The target is the small subunit of bacterial exodeoxyribonuclease VII: MSAKKNTEPGYREATEEIDAILNRIEDSREIDVDALADDVERAAELLQICGDRLKKAELRVQEVAERLVSEDEANDPDAESENP

The starting design is a 93-residue minibinder: SLQDKMLRMLKIALNKSKDDPKALLKIAEGFAEFMQEMAKKEHPDNYLYVNVEYDEDEGKFYLEYEGDLSNMSKDNRKLIKEQLELLKEYLLN

The two are predicted to dock like this:
């Protein structure tokens, strides 16, 4: 029974998942190239997901800075005040 | 960082595969695709070409790359550069 999926991991979750992959690969006596390729693709996907989130947040900060008026300082409260 | 972990993964994969040219080629091709996709996804004006070939008759790898990553973030440019350095080290000895 999967708990709830929502879906894309955050930065910390992605880091932990990649660490688990690294430990498994280092501990393996024999490398399975196909399994390794799958692990690399997963790690690459995790990197892209986290990069996309950072880029998205960066664009919001830049948009707020351009308006100068600090009305959108609520970006953090908006993310916090909305349903987690 | 995630970039550092990706580099470590590449290094581990290359090191474990260094005695098997078929495996080494597959790993290098996968990371070549990853680097090119990362550049393309980040900005349409980014250009990166990475090609890895293995000549079975000579037992040699060929690594070719070129590009213009001016529109790529500093962290991702560094990741690509370091991945290319690792590939050079393990493929070209």
């Amino acid at each position: 029974m999967s708990a709830k999926k929502n879906t894309e991991p955050g930065y910390r979750e992605a880091t932990e998942e990649i660490d688990a992959i690294l430990n498994r690969i280092e501990d393996s006596r024999e490398i399975d190239v196909d399994a390794l390729a799958d692990d690399v693709e997963r790690a690459a996907e995790l990197l892209q997901i986290c990069g996309d989130r950072l880029k998205k947040a960066e664009l919001r900060v830049q948009e707020v800075a351009e308006r100068l008026v600090s009305e959108d300082e609520a970006n953090d409260p908006d993310a916090e005040s909305e349903n987690p | 960082s995630l970039q550092d972990k990706m580099l470590r993964m590449l290094k581990i994969a290359l090191n474990k595969s260094k005695d098997d040219p078929k495996a080494l080629l597959k790993i290098a091709e996968g990371f070549a695709e990853f680097m090119q996709e990362m550049a393309k996804k980040e900005h349409p004006d980014n250009y990166l070409y990475v090609n890895v070939e293995y000549d079975e008759d000579e037992g040699k790898f060929y690594l070719e790359y070129e590009g213009d990553l001016s529109n790529m973030s500093k962290d991702n440019r560094k990741l690509i550069k370091e991945q290319l350095e690792l590939l050079k080290e393990y493929l070209l000895n």

The site is mostly helical. Target I18, L22, I25, L36, V40 and L47 form a nonpolar surface, accompanied by acidic D19, E26 and D34. The binder starts with its first two helices against this surface. All structures and binding outcomes here are computed, and none has been measured.

## Mutant 1: L2K/K16M/K41E

Binder L2 lies against target Y11, A14, T15, L47 and C50. Binder K16 hydrogen-bonds to the target backbone at I25 and S28, while binder K41 grazes target Q48. How does L2K/K16M/K41E look for binding?

Prediction: Poor; binding deteriorates. No reliable pose emerges, and the loss cannot be assigned to any one replacement. The start remains the working design.

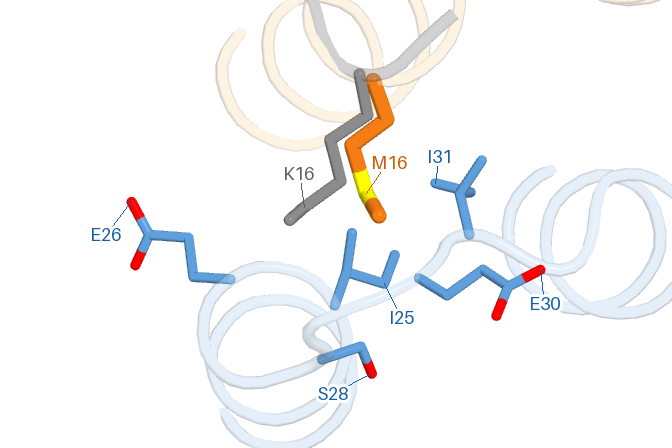
K16M overlaid on the earlier pose near target I25, E26, S28, E30 and I31, with the old side chain gray, the new orange and target residues blue. Each close-up shows one of several predicted models, with close polar atoms joined by dashes; only those that persist from model to model count as bonds in the text.

## Mutant 2: R8Y

In helix 1, binder R8 rests on target L22 and forms a salt bridge with E26. Is binding lower or higher after R8Y?

Prediction: Neither; essentially the same. Tyrosine touches both residues and hydrogen-bonds to E26, perhaps compensating for the salt bridge. Binder K5 loses its packing against target D19. R8 stays.

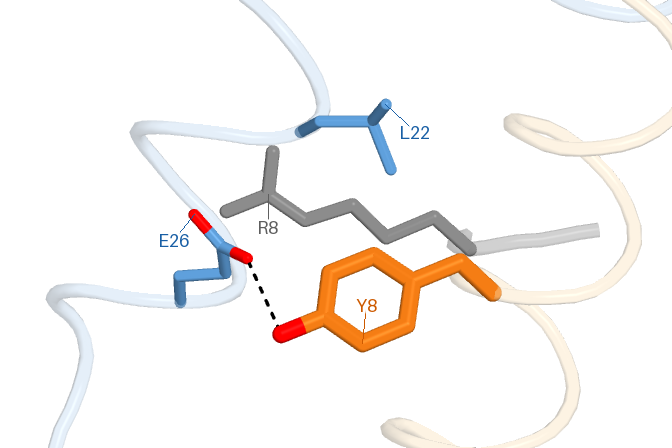
R8Y beside target L22 and E26.

## Mutant 3: K16I

Besides its hydrogen bonds, binder K16 in helix 1 contacts target I25, E26 and I31. Would K16I make a stronger or weaker binder?

Prediction: Weaker. The pose is uncertain, but isoleucine's side chain cannot donate hydrogen bonds, a plausible cause. K16 stays.

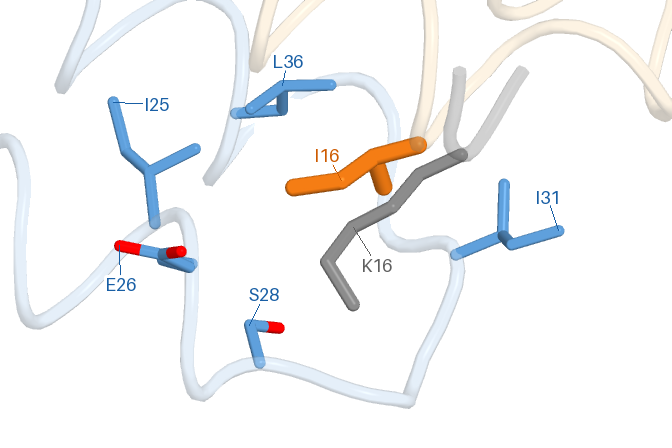
K16I with target I25, E26, S28, I31 and L36.

## Mutant 4: F34G

Binder F34, in helix 2, covers target A44 and L47. What is the verdict on F34G?

Prediction: Neutral. The ring may be dispensable, though the lack of a dependable pose leaves that in doubt. The working design keeps F34.

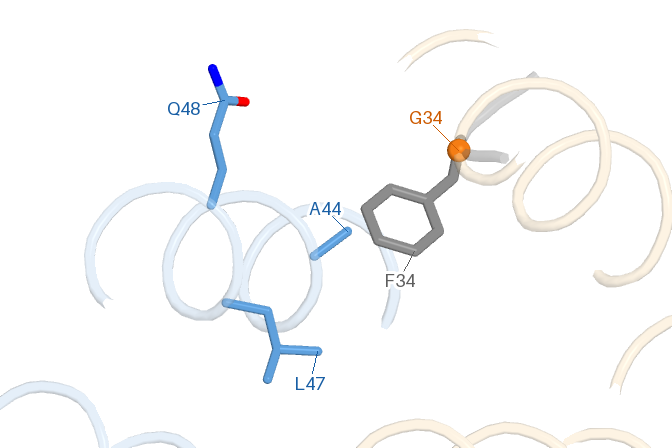
F34G near target A44, L47 and Q48.

## Mutant 5: I12D

Binder I12, in helix 1, sits against target I25 and E26. Does I12D hurt binding?

Prediction: Yes, it hurts binding. The new contacts are unclear, but aspartate would put a negative charge beside nonpolar I25 and acidic E26, probably suiting neither. I12 stays.

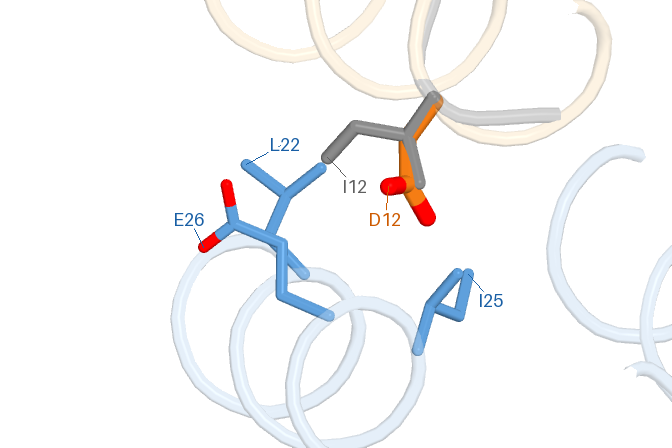
I12D overlaid on the earlier pose, with target L22, I25 and E26.

## Mutant 6: K16F

Binder K16 reaches the target backbone at I25 and S28, where a helix gives way to a loop. Does K16F improve recognition of the target?

Prediction: No, recognition worsens. With no trustworthy pose, the explanation is tentative: phenylalanine, like isoleucine and methionine, lacks lysine's hydrogen-bonding tip. K16 is retained.

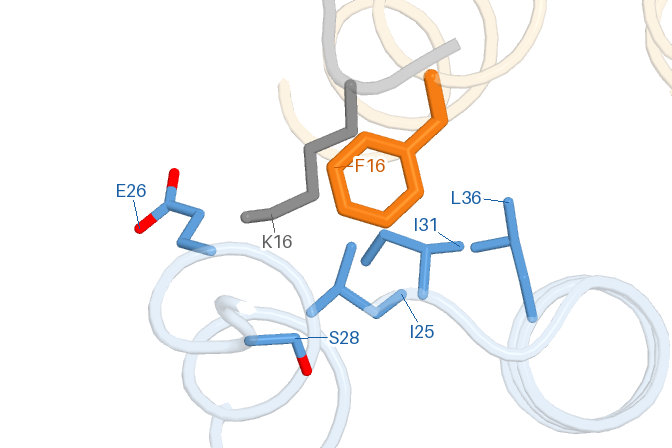
K16F among target I25, E26, S28, I31 and L36.

## Mutant 7: I12Y

Binder I12 offers target I25 and E26 a compact aliphatic side chain. How does I12Y look for binding?

Prediction: Poor; binding deteriorates. The mutant cannot be placed reliably and is set aside. Tyrosine may be too bulky here.

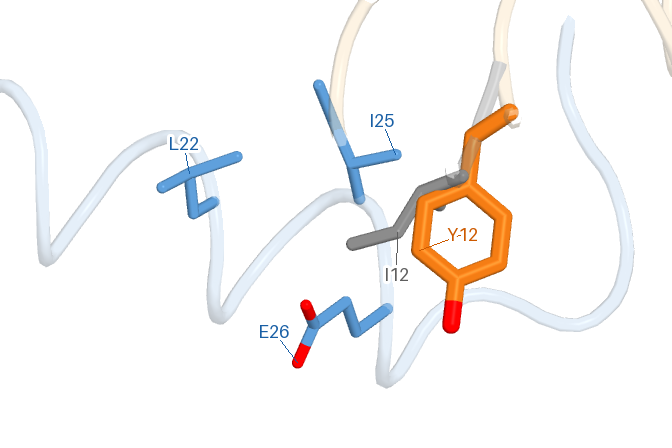
I12Y beside target L22, I25 and E26.

## Mutant 8: M9I

From the middle of helix 1, binder M9 reaches target I21, L22, V40 and A43. Is binding lower or higher after M9I?

Prediction: Much higher. Isoleucine contacts target L22 and I25, while binder K26 and I27 both gain contact with target A37. A shorter, branched side chain may let helix 2 settle closer. M9I enters the working design.

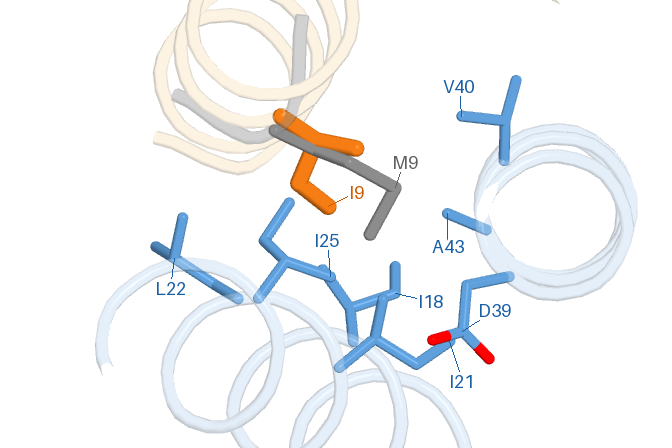
M9I amid target I18, I21, L22, I25, D39, V40 and A43.

## Mutant 9: S17V

Binder S17, in helix 1, only brushes target L36. Would S17V give a stronger or weaker binder?

Prediction: Stronger. Valine lightly touches target I31, V33 and L36, and binder K16 regains packing against target I25. This nonpolar patch probably prefers methyl groups to a hydroxyl. S17V is carried forward.

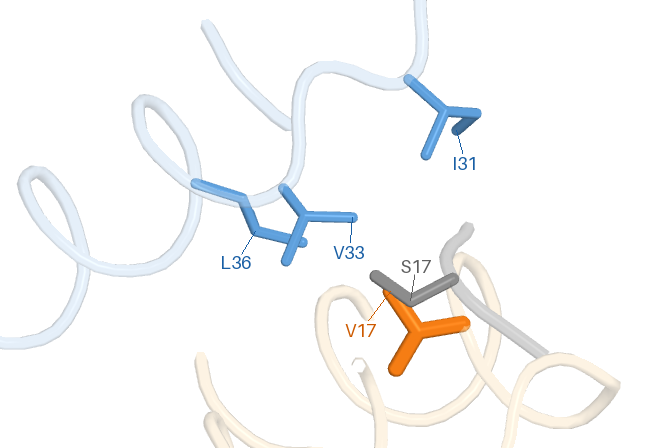
S17V near target I31, V33 and L36.

## Mutant 10: L2D

At the start of helix 1, binder L2 meets target Y11, T15, L47 and C50. What is the verdict on L2D?

Prediction: Neutral. Aspartate only skims those residues and target I18, suggesting that close packing at this end matters little. L2 stays.

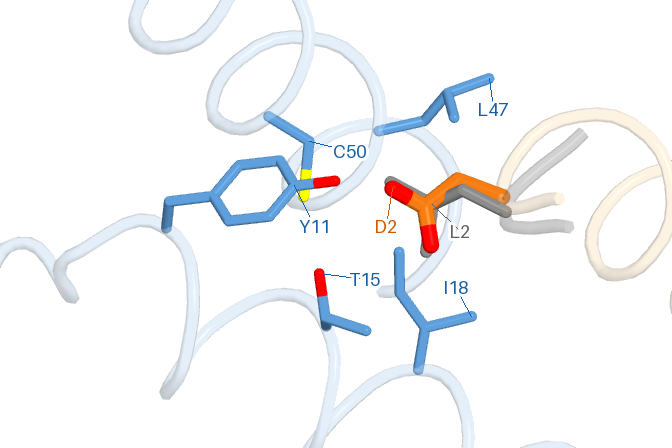
L2D with target Y11, T15, I18, L47 and C50.

## Mutant 11: L79F

Binder L79, in helix 3, just reaches target L47. Does L79F hurt binding?

Prediction: No, it helps. Phenylalanine settles against L47, its larger ring probably closing a gap. L79F joins the working design.

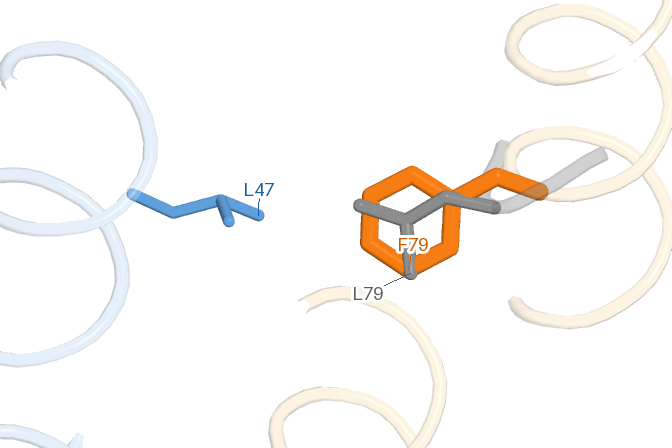
L79F beside target L47.

## Mutant 12: R8M/I27V/E37H

Binder R8 contacts target L22 and pairs with E26. In binder helix 2, I27 rests on target L36 and A37, and E37 grazes target Q48. Does R8M/I27V/E37H improve recognition?

Prediction: No, recognition worsens. Methionine keeps L22 but loses the salt bridge, valine only brushes L36, and histidine still grazes Q48. Either loss could contribute, and none of the replacements is kept.

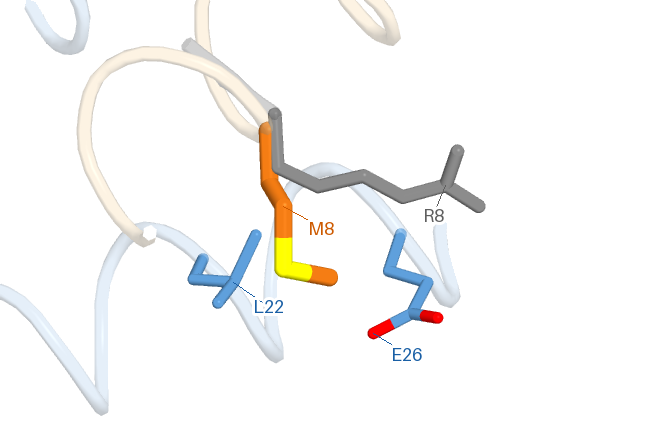
R8M with target L22 and E26.

## Mutant 13: K26L

Binder K26, in helix 2, forms a salt bridge with target D34 and touches A37. How does K26L look for binding?

Prediction: Unremarkable, with binding essentially unchanged. Leucine retains the A37 contact, so the salt bridge seems to add little. K26 stays.

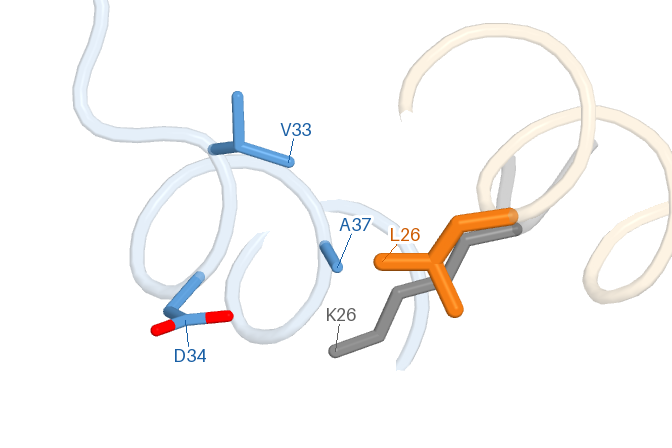
K26L near target V33, D34 and A37.

## Mutant 14: I9A

Binder I9 now leans on target L22. Is binding lower or higher after I9A?

Prediction: Much lower. Alanine still touches L22, so the contacts alone do not explain the drop. It may underfill a space that isoleucine fits better than the longer methionine does. I9 stays.

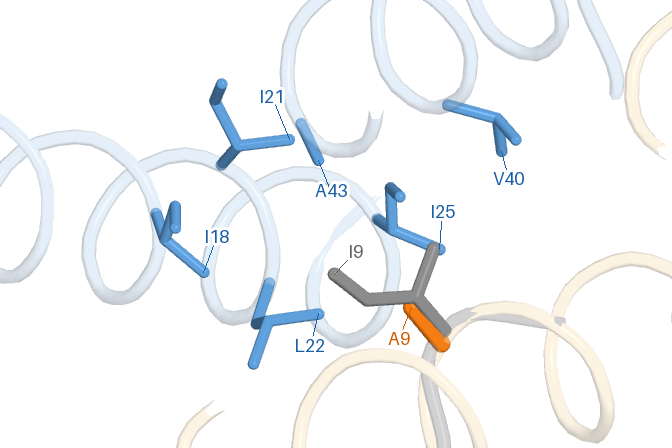
I9A amid target I18, I21, L22, I25, V40 and A43.

## Mutant 15: E82A

Binder E82, in helix 3, has no consistent contact with the target. Would E82A make a stronger or weaker binder?

Prediction: Neither; comparable to before. Alanine has no lasting contact either, as expected outside the interface. E82 stays.

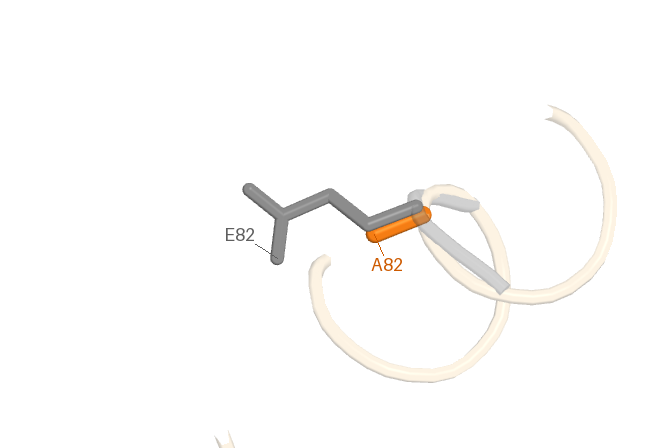
E82A, with no target residue close enough to draw.

## Mutant 16: V17I/I27L/F34M

Binder V17 skims target I31, V33 and L36; binder I27 meets target L36 and A37; and binder F34 covers target A44, L47 and Q48. What is the verdict on V17I/I27L/F34M?

Prediction: Strongly detrimental. Isoleucine brushes V33 and L36, leucine shifts to target V40, and methionine only grazes A44. Binder K26 also loses target A37. Helix 2 may fit less well, though no single replacement can be blamed. All are dropped.

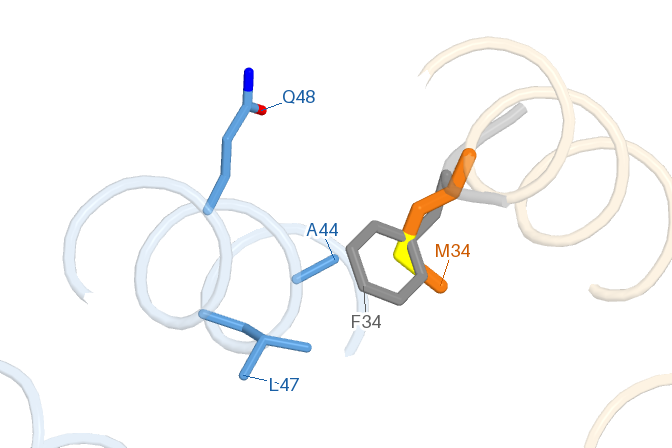
F34M near target A44, L47 and Q48.

## Mutant 17: Q3R/A13G/F79L

In binder helix 1, Q3 lightly touches target L47 and A13 sits against target L36. Binder F79 also rests on L47. Does Q3R/A13G/F79L hurt binding?

Prediction: Yes, badly. No reliable pose emerges. F79L reverses an earlier gain, and glycine may loosen helix 1, but the effects cannot be separated. The working design stands.

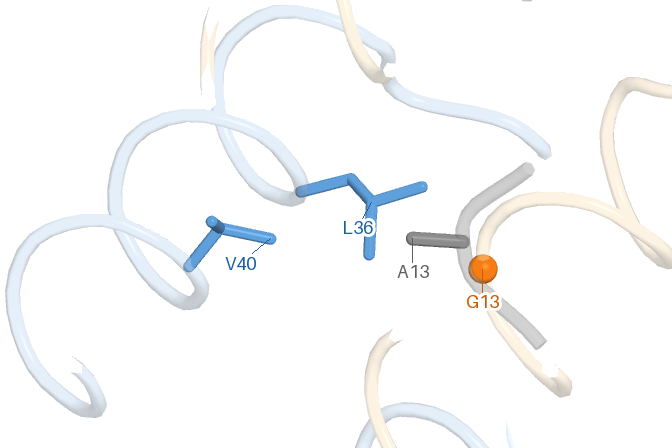
A13G with target L36 and V40.

## Mutant 18: L10Q/I12L/F31I

In binder helix 1, L10 has no persistent target contact, while I12 meets target I25 and E26. Binder F31, in helix 2, lies against target V40. Does L10Q/I12L/F31I improve recognition?

Prediction: Yes, recognition improves. Leucine keeps I25 and E26, while glutamine and isoleucine each brush V40. Binder I9 gains packing against target V40 and A43, suggesting a snugger central fit. The replacements share the credit and are all kept.

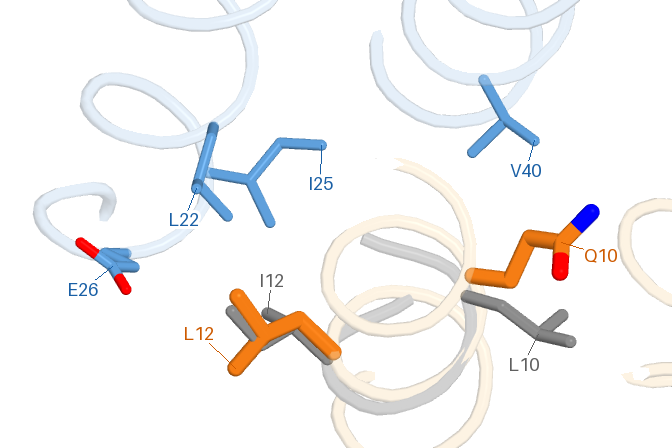
I12L and L10Q with target L22, I25, E26 and V40.

## What the predictions favor

The best design carries M9I/L10Q/I12L/S17V/F31I/L79F. Its interface is modelled with confidence, and its predicted binding is far better than that of the start.

Its sequence is: SLQDKMLRIQKLALNKVKDDPKALLKIAEGIAEFMQEMAKKEHPDNYLYVNVEYDEDEGKFYLEYEGDLSNMSKDNRKFIKEQLELLKEYLLN

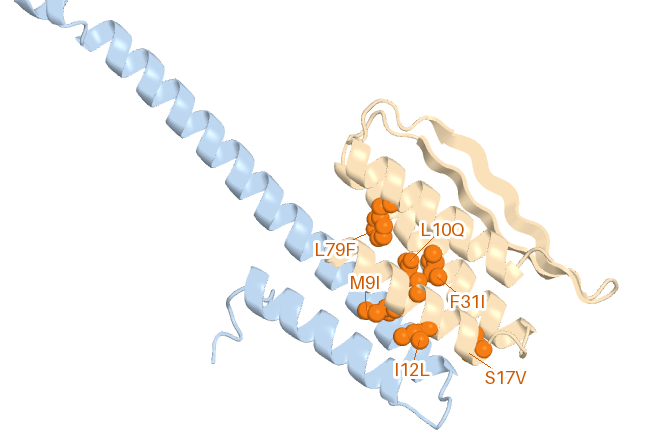
The final complex, with the target pale blue, the binder pale orange and side chains that differ from the start as orange spheres.

Binder helix 1 carries much of the modelled interface. The predictions favor isoleucine at position 9, facing target L22, V40 and A43, and leucine or isoleucine at 12, against target I25. They also favor lysine at 16 for hydrogen bonds to the target backbone, and valine at 17 beside the nonpolar patch around target L36.

Elsewhere on the binder, phenylalanine at 79 is preferred for reaching target L47. Binder R8, A13 and I27 seem worth keeping, although the losses involving them come from combined replacements. Positions 2, 26 and 82 tolerate the single replacements tried, as does 8 with tyrosine and, less certainly, 34 with glycine.

The predictions argue against alanine or methionine at 9, aspartate or tyrosine at 12, and nonpolar side chains at 16. This target appears to want nonpolar groups of well-matched size along its helices, with a hydrogen-bond donor where its backbone turns into the loop.